Q: The target is a bacterial DNA-binding transcriptional regulator of the MerR family: MEYTIRQVAEMVDLTTYTLRYYEKEGLLPFIERNEHGNRIFKDNDIEWVQLVCCLRDTGMPIAEIKDYVDLCRVGDETTEQRRQIILEHKLKVEQKIEKMKQSLVKINKKLKCYNNLTIKEETDVCNPNYKIND

The starting antibody Fv, numbered sequentially along each chain, is: VH: QVQLVQSGAEVKKPGASVKVSCKASGYNITKRAVNWMRQAPGQGLEWMGWINEQIEFITYADKFQGRVTFTLDTSISTAYMELSRLRSDDTAVYYCARDGGKDGPPSGLAIWGQGTLVTVSS VL: DVVMTQSPLSLPVTLGQPASISCRSSQSLVDDDGDTELHWYLQKPGQSPQLLIYEVSNRLSGVPDRFSGSGSGTDFTLKISRVEAEDVGVYYCMQFLEEPITFGQGTKLEIK

Modelled complex:
């Protein structure tokens, strides 16, 4: 299948400006042009765009994505370097997930406070402004 | 539904700073650029610049360079525009806006905040 | 900077009659992919601007079909086939191709 930049932008919920910027910065190195100069995206280009979006959504800076893409352009001799970049990013994402899980525990405890309040308690003990004198 | 809600009107003296907030709902604020415009009373629209986290880019229009700062607080889905060293000719309605997104027009600024009047008077 | 020039700046129109607004850019608004980054807005009294037509001629959903846009390159036109009372306001063209993003001066449409 061949896709226009407009179709790809819709598929990944980005603007055509953002996709052109990614190409300009070397994140999308294999995009072909037709005889009129318009970009033509193929199925493997879509997978590539989706990877870039995933790395951006998970916090990888554009400069690091460009380093990864540059290594891809070199070929098989950089396979281990590329693996290490992805591994390091994976570890950073896992750390963020763990922090969120820990925050969710706190949130669940607060919610349980409110759920128990509706059963027996009339004072506002779940409110940080609640004061217990004596 | 995608929505941008701005902070309320402000009255400032010359030389002060103002910080206008723009709270996004219905989408991840980092996924689309936030554009800032202003409109002096009875005048046309003037683009102040944008902040685009997707491409790690902030542009300030030359007229405002050195006086304006755009920031994002993603934890509360809010963009900020801060304008310093205010002058009386900075009196205007300030707008945030973004494009229409996946289910909207592919280009153009389709979604606007309600505007924030900033009055600068001595 | 891309300069956007609208004419007329004031447009009194008899209710039910056609209206036409011209917008000219100081340079071509065609992007790398052949799309033209010219958009039309209406700002009704007391409201935020609202997008009417994107990329020269595409009406937003909910915009009446009496509004149409046309043009190419540097010369663009917004037409209203039969002006209604709710069409009163200020019309802006905007180019979204190059920074700084720029608007025309505005055309105030009013019923005479």
């Amino acid at each position: 299948m061949e896709y226009t930049i407009r179709q790809v932008a819709e598929m990944v919920d980005l603007t055509t400006y953002t996709l052109r910027y990614y190409e300009k910065e070397g994140l999308l190195p294999f995009i072909e042009r037709n005889e009129h100069g318009n970009r033509i995206f193929k199925d493997n280009d879509i997978e590539w765009v989706q990877l870039v979006c995933c790395l951006r959504d998970t916090g990888m800076p554009i400069a690091e994505i460009k380093d990864y893409v540059d290594l891809c352009r070199v070929g098989d001799e950089t396979t281990e370097q590329r693996r290490q970049i992805i591994l390091e990013h994976k570890l950073k994402v896992e750390q963020k997930i763990e922090k969120m899980k820990q925050s969710l525990v706190k949130i669940n405890k607060k919610l349980k406070c409110y759920n128990n309040l509706t059963i027996k308690e009339e004072t506002d003990v779940c409110n940080p402004n609640y004061k217990i004198n004596d | 539904q995608v929505q941008l809600v701005q902070s309320g009107a402000e009255v400032k003296k010359p030389g002060a700073s103002v910080k206008v907030s723009c709270k996004a709902s219905g989408y991840n604020i980092t996924k689309r650029a936030v554009n800032w415009m202003r409109q002096a009373p009875g005048q046309g629209l003037e683009w102040m610049g944008w902040i685009n986290e997707q491409i790690e880019f902030i542009t300030y229009a030359d007229k405002f360079q050195g006086r304006v700062t755009f920031t994002l607080d993603t934890s509360i889905s809010t963009a900020y525009m801060e304008l310093s060293r205010l002058r009386s000719d900075d009196t205007a309605v300030y707008y945030c806006a973004r494009d229409g997104g996946k289910d909207g027009p592919p280009s153009g600024l389709a979604i606007w905040g309600q505007g924030t009047l900033v009055t600068v008077s001595s | 900077d891309v300069v956007m020039t609208q004419s007329p700046l004031s447009l009194p129109v008899t209710l039910g009659q056609p209206a036409s607004i011209s917008c000219r850019s100081s340079q071509s608004l065609v992007d790398d992919d052949g799309d033209t980054e010219l958009h039309w807005y209406l700002q009704k009294p007391g409201q935020s601007p609202q997008l009417l037509i994107y990329e020269v001629s595409n009406r937003l959903s909910g915009v009446p079909d009496r509004f149409s846009g046309s043009g190419s390159g540097t010369d663009f036109t917004l037409k209203i086939s039969r002006v209604e009372a709710e069409d009163v306001g200020v019309y802006y063209c905007m180019q979204f191709l190059e920074e700084p993003i720029t608007f025309g001066q505005g055309t105030k449409l009013e019923i005479k």

A: Every structure and outcome here comes from computational prediction, and none from a laboratory measurement.

Q: Do VH p.Lys31Leu and VH p.Asn52Thr together make this binder stickier?

A: No, it is predicted to be far less sticky, so the start remains the reference. VH Lys31 forms a salt bridge with target Asp57, which leucine cannot do, and VH Asn52 grazes target Thr18. The mutant cannot be placed reliably on the target, and neither edit can be blamed alone.

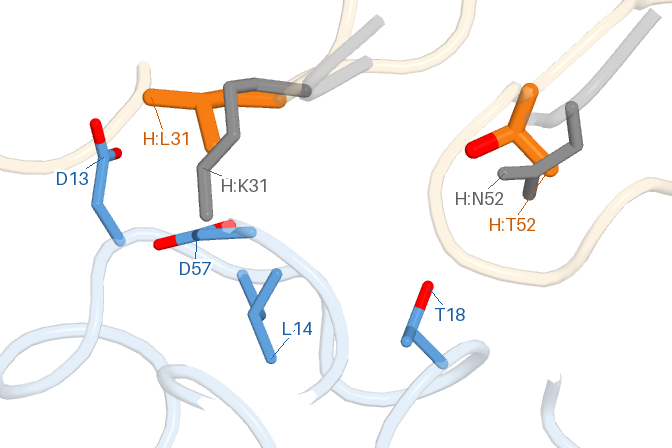
VH p.Lys31Leu and p.Asn52Thr are shown with old side chains gray, new ones orange, and target residues, including Thr18 and Asp57, blue. Here and below, any dashes link polar atoms that lie close in one sampled model; a bond that most other predictions lack is treated as absent in the text.

Q: Does the VL p.Asp32Tyr mutant bind less or more avidly than the reference?

A: Far less avidly, by prediction. VL Asp32 pairs with target Arg39, whereas the mutant has no trustworthy bound arrangement. A bulky ring may fit this loop poorly, but that is an inference.

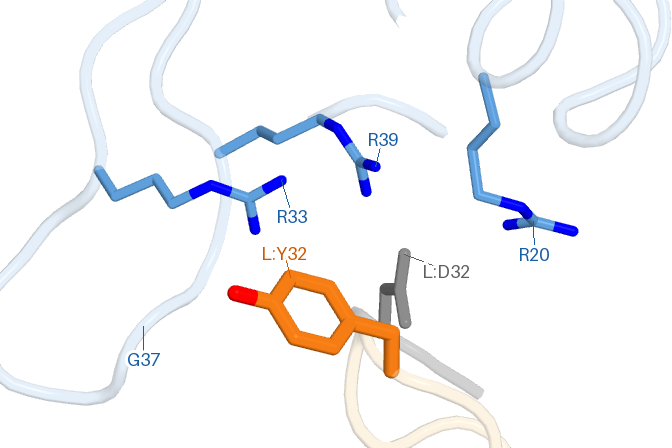
VL p.Asp32Tyr is shown with target Arg20 and Arg39.

Q: Does the mutant with VH p.Ile55Phe and VL p.Asp33Glu outperform the reference?

A: No, it is predicted to underperform badly. VH Ile55 nestles against target Tyr17, Thr18, Tyr21 and Tyr22, while VL Asp33 touches target Ile5 and bridges to Arg20 and Arg39. Either larger replacement might crowd its site, though the modelled complex is too uncertain to tell.

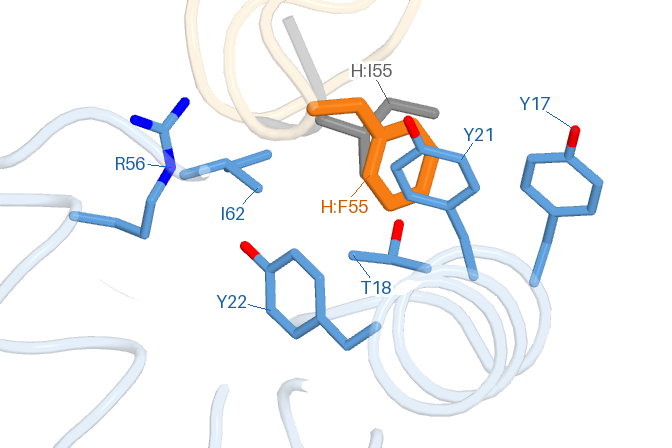
VH p.Ile55Phe is shown with target Tyr17, Thr18, Tyr21 and Tyr22.

Q: Would the VH p.Pro106Asp mutant bind less well?

A: No, it is expected to bind about as well, and the reference stays. In CDR-H3, proline rests on target Arg6. Aspartate makes a salt bridge there, touches target Thr15 and hydrogen-bonds to the Thr16 backbone. However, VH Lys102 loses its hold on target Asp13, perhaps cancelling the gain.

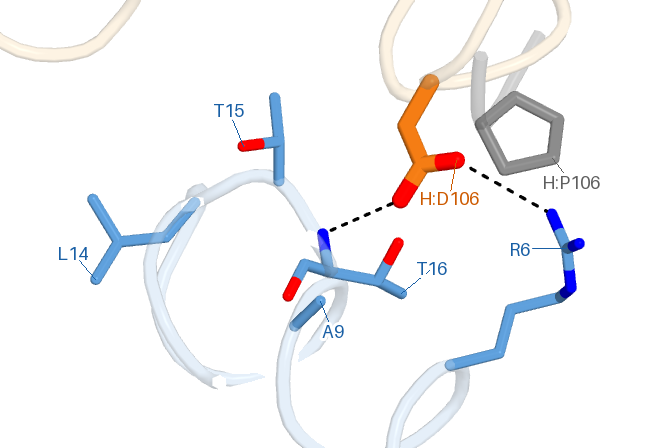
VH p.Pro106Asp is shown with target Arg6, Thr15 and Thr16.

Q: Does VL p.Asp35Phe improve affinity?

A: Yes, predicted affinity improves, and this mutant becomes the reference. The CDR-L1 residue trades a salt bridge with target Arg6 for packing against it. Arginine's flat charged group and long stem can suit an aromatic ring, which may be worth more here than the ion pair.

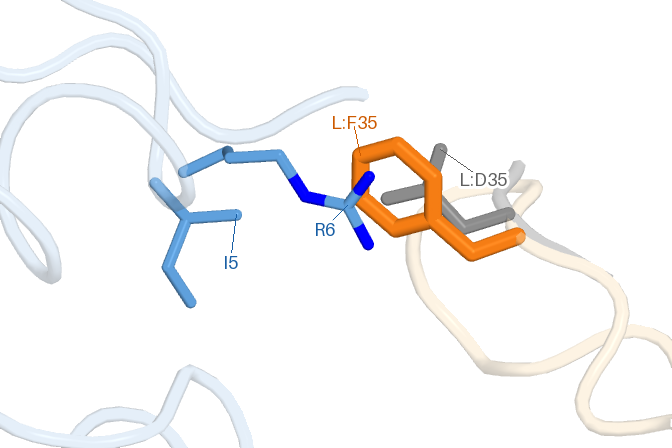
VL p.Asp35Phe is shown with target Ile5 and Arg6.

Q: True or false: VH p.Asp99Glu with VH p.Gly100Lys would favor binding.

A: True, as computed, and both edits carry forward. VH residue 99 only brushes target Thr15 before and after, and VH residue 100 makes no lasting target contact in either form. The contacts do not explain this gain.

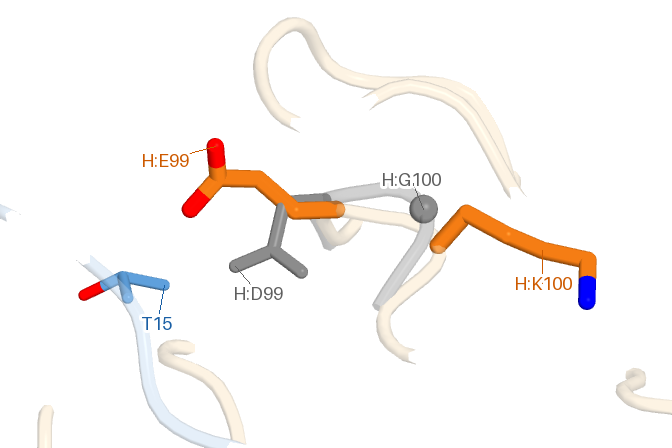
VH p.Asp99Glu and p.Gly100Lys are shown with target Thr15.

Q: Does VL p.Glu55Ile make the binder stickier?

A: No, less sticky in the prediction. VL Glu55, in CDR-L2, forms a salt bridge with target Arg6, which isoleucine hardly reaches. That arginine probably still benefits from an acidic partner alongside the ring.

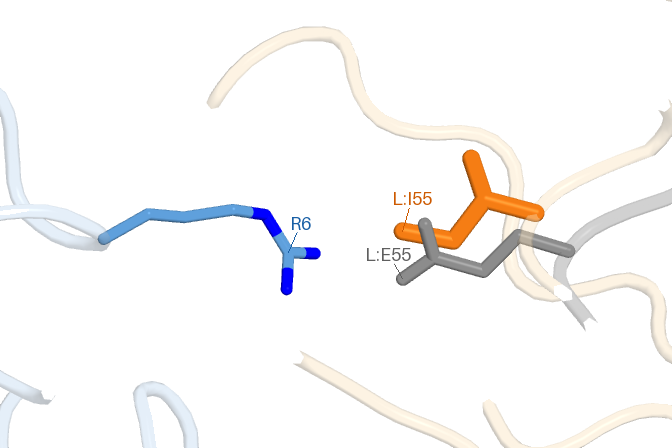
VL p.Glu55Ile is shown with target Arg6.

Q: With VH p.Glu53Pro and VH p.Pro105Arg, is binding less or more avid?

A: Far less avid, as modelled. VH residue 53 keeps its backbone hydrogen bond to target Arg56. VH residue 105 goes from no stable contact to skimming target Arg6, while VH Pro106 loses its packing there. Altered loop shapes or repulsion between the arginines could be responsible.

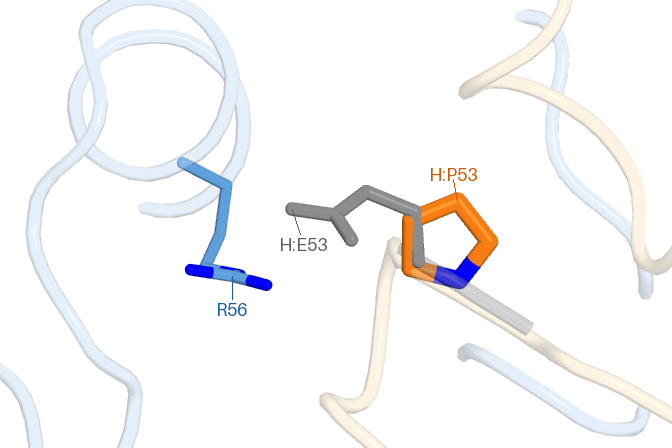
VH p.Glu53Pro is shown with target Arg56.

Q: Does the VH p.Phe57Lys mutant outperform the reference?

A: Yes, it is predicted to outperform, and becomes the new reference. The CDR-H2 phenylalanine has no consistent target partner, whereas lysine hydrogen-bonds to target Tyr17. A flexible polar side chain seems better able to reach that tyrosine.

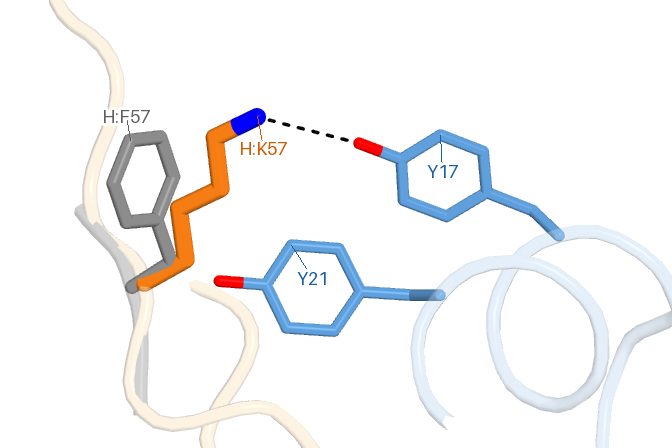
VH p.Phe57Lys is shown with target Tyr17 and Tyr21.

Q: Would the VH p.Ile55Val mutant bind less well?

A: No, about as well by prediction, and the edit is not kept. Valine, one carbon smaller, retains packing against target Tyr17, Thr18 and Tyr21 but loses Tyr22, suggesting that this last contact adds little.

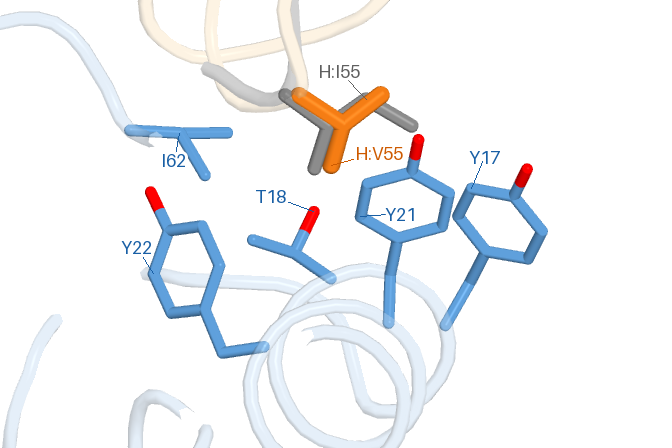
VH p.Ile55Val is shown with target Tyr17, Thr18, Tyr21 and Tyr22.

Q: Do VH p.Gln54Lys and VH p.Glu56Ile improve affinity?

A: No, computed affinity drops sharply. VH Glu56 lies against target Arg56, Pro61 and Ile62, with a salt bridge to Arg56 and a hydrogen bond to the Ile62 backbone. Isoleucine merely grazes that arginine. VH Lys54 gives up glutamine's bonds to target Tyr22 and pairs with target Asp57, while VH Lys31 switches its bridge from Asp57 to target Asp13. VH Glu53 also loses its bond to target Arg56. This disruption likely outweighs a new bond from VL Asp33 to the target Arg39 backbone.

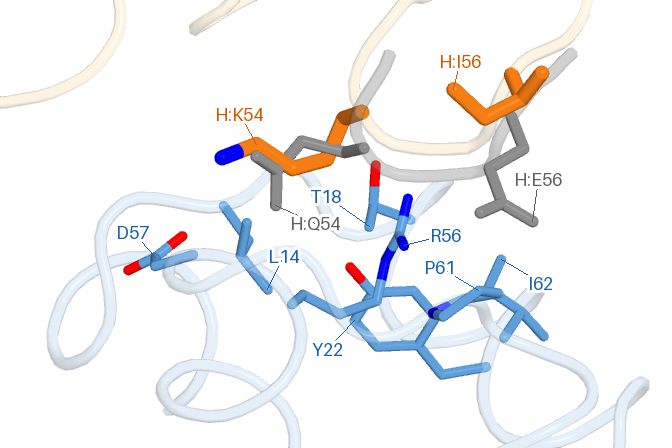
VH p.Gln54Lys and p.Glu56Ile are shown with target Tyr22, Arg56, Asp57 and Ile62.

Q: True or false: VH p.Gln54Met with VL p.Phe35Tyr would favor binding.

A: False; predicted binding is essentially unaffected, so the reference stands. Methionine loses glutamine's side-chain bond to target Tyr22 but keeps the backbone bonds and the packing against target Leu14. VH Glu56 slips off target Pro61. Tyrosine, like phenylalanine, lays a ring against target Arg6.

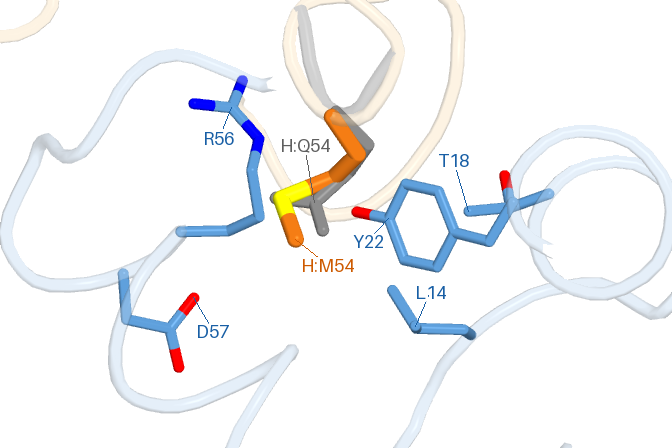
VH p.Gln54Met is shown with target Leu14, Tyr22 and Arg56.

Q: Does VH p.Asp103His make the binder stickier?

A: No, about equally sticky as modelled, and it is not adopted. VH Asp103 hydrogen-bonds through its backbone to target Glu10, but brings two negative charges close together. Histidine scarcely meets that glutamate, so the lost bond and relieved repulsion may balance.

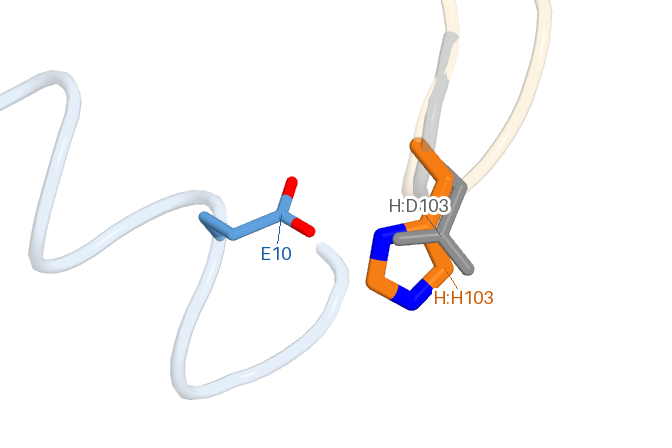
VH p.Asp103His is shown with target Glu10.

Q: Does the mutant with VH p.Glu56Asp and VL p.Phe35Leu bind less or more avidly?

A: Less avidly, the prediction says. The shorter acid keeps the salt bridge to target Arg56 but loses glutamate's packing and its bond to the target Ile62 backbone. Hydrogen bonds from VH Gln54's side chain to target Tyr22 and from VH Asp103 to target Glu10 also go. Leucine still rests against target Arg6. Shorter reach, the missing ring or both may matter.

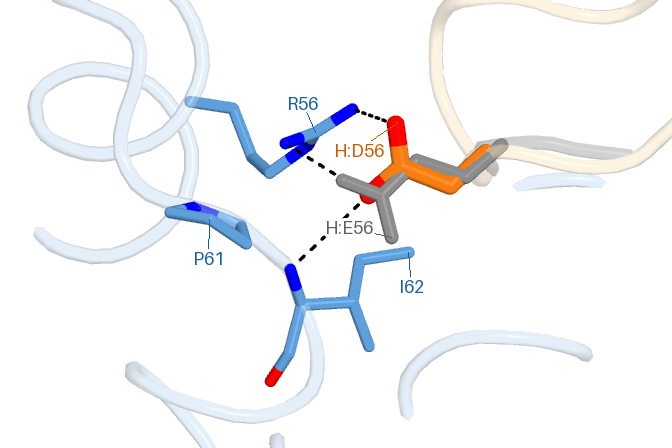
VH p.Glu56Asp is shown with target Arg56, Pro61 and Ile62.

Q: Does the mutant with VH p.Ile55Met and VL p.Asp32Pro outperform the reference?

A: Yes, it is computed to outperform, and both edits are kept. Methionine holds target Tyr17, Thr18 and Tyr21 but releases Tyr22. Proline exchanges the salt bridge to target Arg39 for packing against target Arg20. VH Lys57 and VH Asp103 lose their bonds to target Tyr17 and Glu10, respectively. Methionine's flexibility or a stiffer CDR-L1 might help, but the credit cannot be divided.

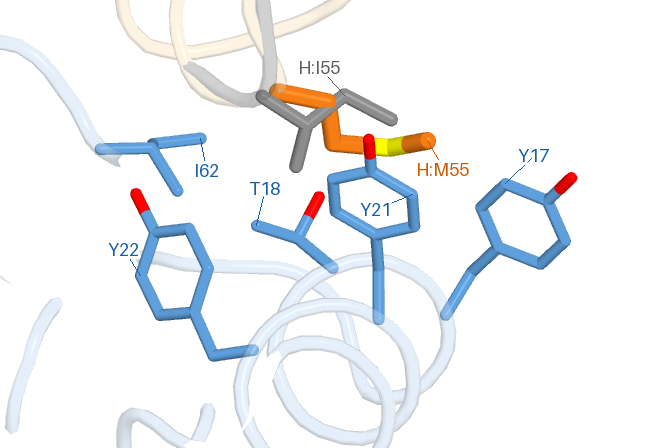
VH p.Ile55Met is shown with target Tyr17, Thr18, Tyr21 and Tyr22.

Q: Would the mutant with VH p.Met55Val and VL p.Asp33Trp bind less well?

A: Yes, it is expected to bind less well. Tryptophan spreads over target Ile5, Arg20, Glu23, Arg39 and Phe41 but forfeits aspartate's two salt bridges. Valine loses target Tyr17, and although some contacts form elsewhere, VH Gln54 loses its packing on target Leu14 and side-chain bond to Tyr22. Valine's earlier tie with isoleucine makes the lost bridges a plausible cause, though removing methionine may also cost something.

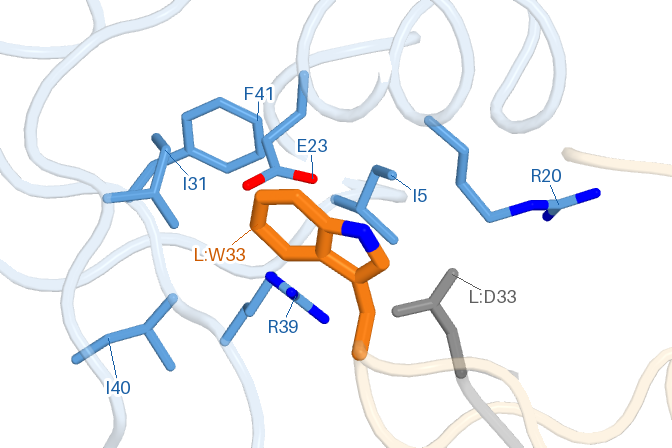
VL p.Asp33Trp is shown with target Ile5, Arg20, Arg39 and Phe41.

Q: Do VH p.Arg32Asn and VL p.Phe35Glu improve affinity?

A: No, predicted affinity drops. VH Arg32, in CDR-H1, grips target Asp13 by a salt bridge and a bond to its backbone, and lies against target Leu14 and Thr15. Asparagine only brushes that threonine. Glutamate keeps packing against target Arg6 and adds a salt bridge, and VH Asp103 regains its bond to target Glu10. These gains apparently cannot make up for losing both the arginine and the ring.

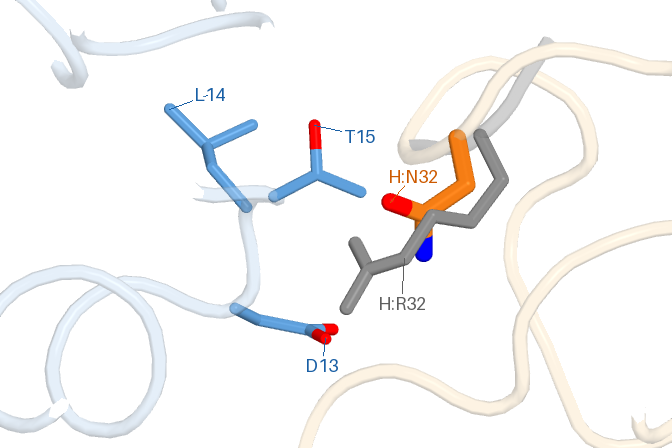
VH p.Arg32Asn is shown with target Asp13, Leu14 and Thr15.

Q: Which design ranks highest overall?

A: The one carrying VH p.Ile55Met, p.Phe57Lys, p.Asp99Glu and p.Gly100Lys with VL p.Asp32Pro and p.Asp35Phe. It has a confidently modelled interface and is predicted to bind far better than the start: VH: QVQLVQSGAEVKKPGASVKVSCKASGYNITKRAVNWMRQAPGQGLEWMGWINEQMEKITYADKFQGRVTFTLDTSISTAYMELSRLRSDDTAVYYCAREKGKDGPPSGLAIWGQGTLVTVSS VL: DVVMTQSPLSLPVTLGQPASISCRSSQSLVDPDGFTELHWYLQKPGQSPQLLIYEVSNRLSGVPDRFSGSGSGTDFTLKISRVEAEDVGVYYCMQFLEEPITFGQGTKLEIK

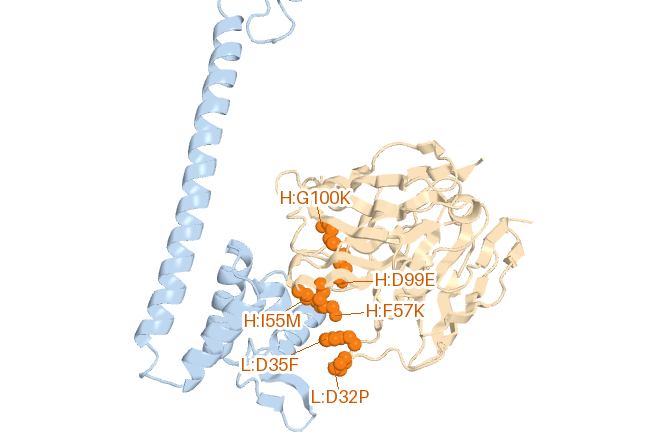
The whole final complex is shown with the target pale blue, the binder pale orange, and side chains that differ from the start as orange spheres.

Q: What does this target want from a binder?

A: The predictions favor acids facing its arginines: VH Glu56 at target Arg56, VL Asp33 at target Arg20 and Arg39, and VL Glu55 at target Arg6, accompanied by an aromatic ring at VL 35. They also favor keeping basic VH Lys31 and Arg32 opposite target Asp57 and Asp13. Near target Tyr17 and Tyr21, they prefer a nonaromatic hydrophobic residue at VH 55 and lysine over phenylalanine at VH 57. VH 54 accepts glutamine or methionine, and VL 32 accepts proline.

They argue against tyrosine at VL 32, shortening or removing the acid at VH 56, replacing VL Asp33 or Glu55, and combining VH Pro53 with Arg105. Many of these preferences rest on paired edits, so they are less certain for any single position.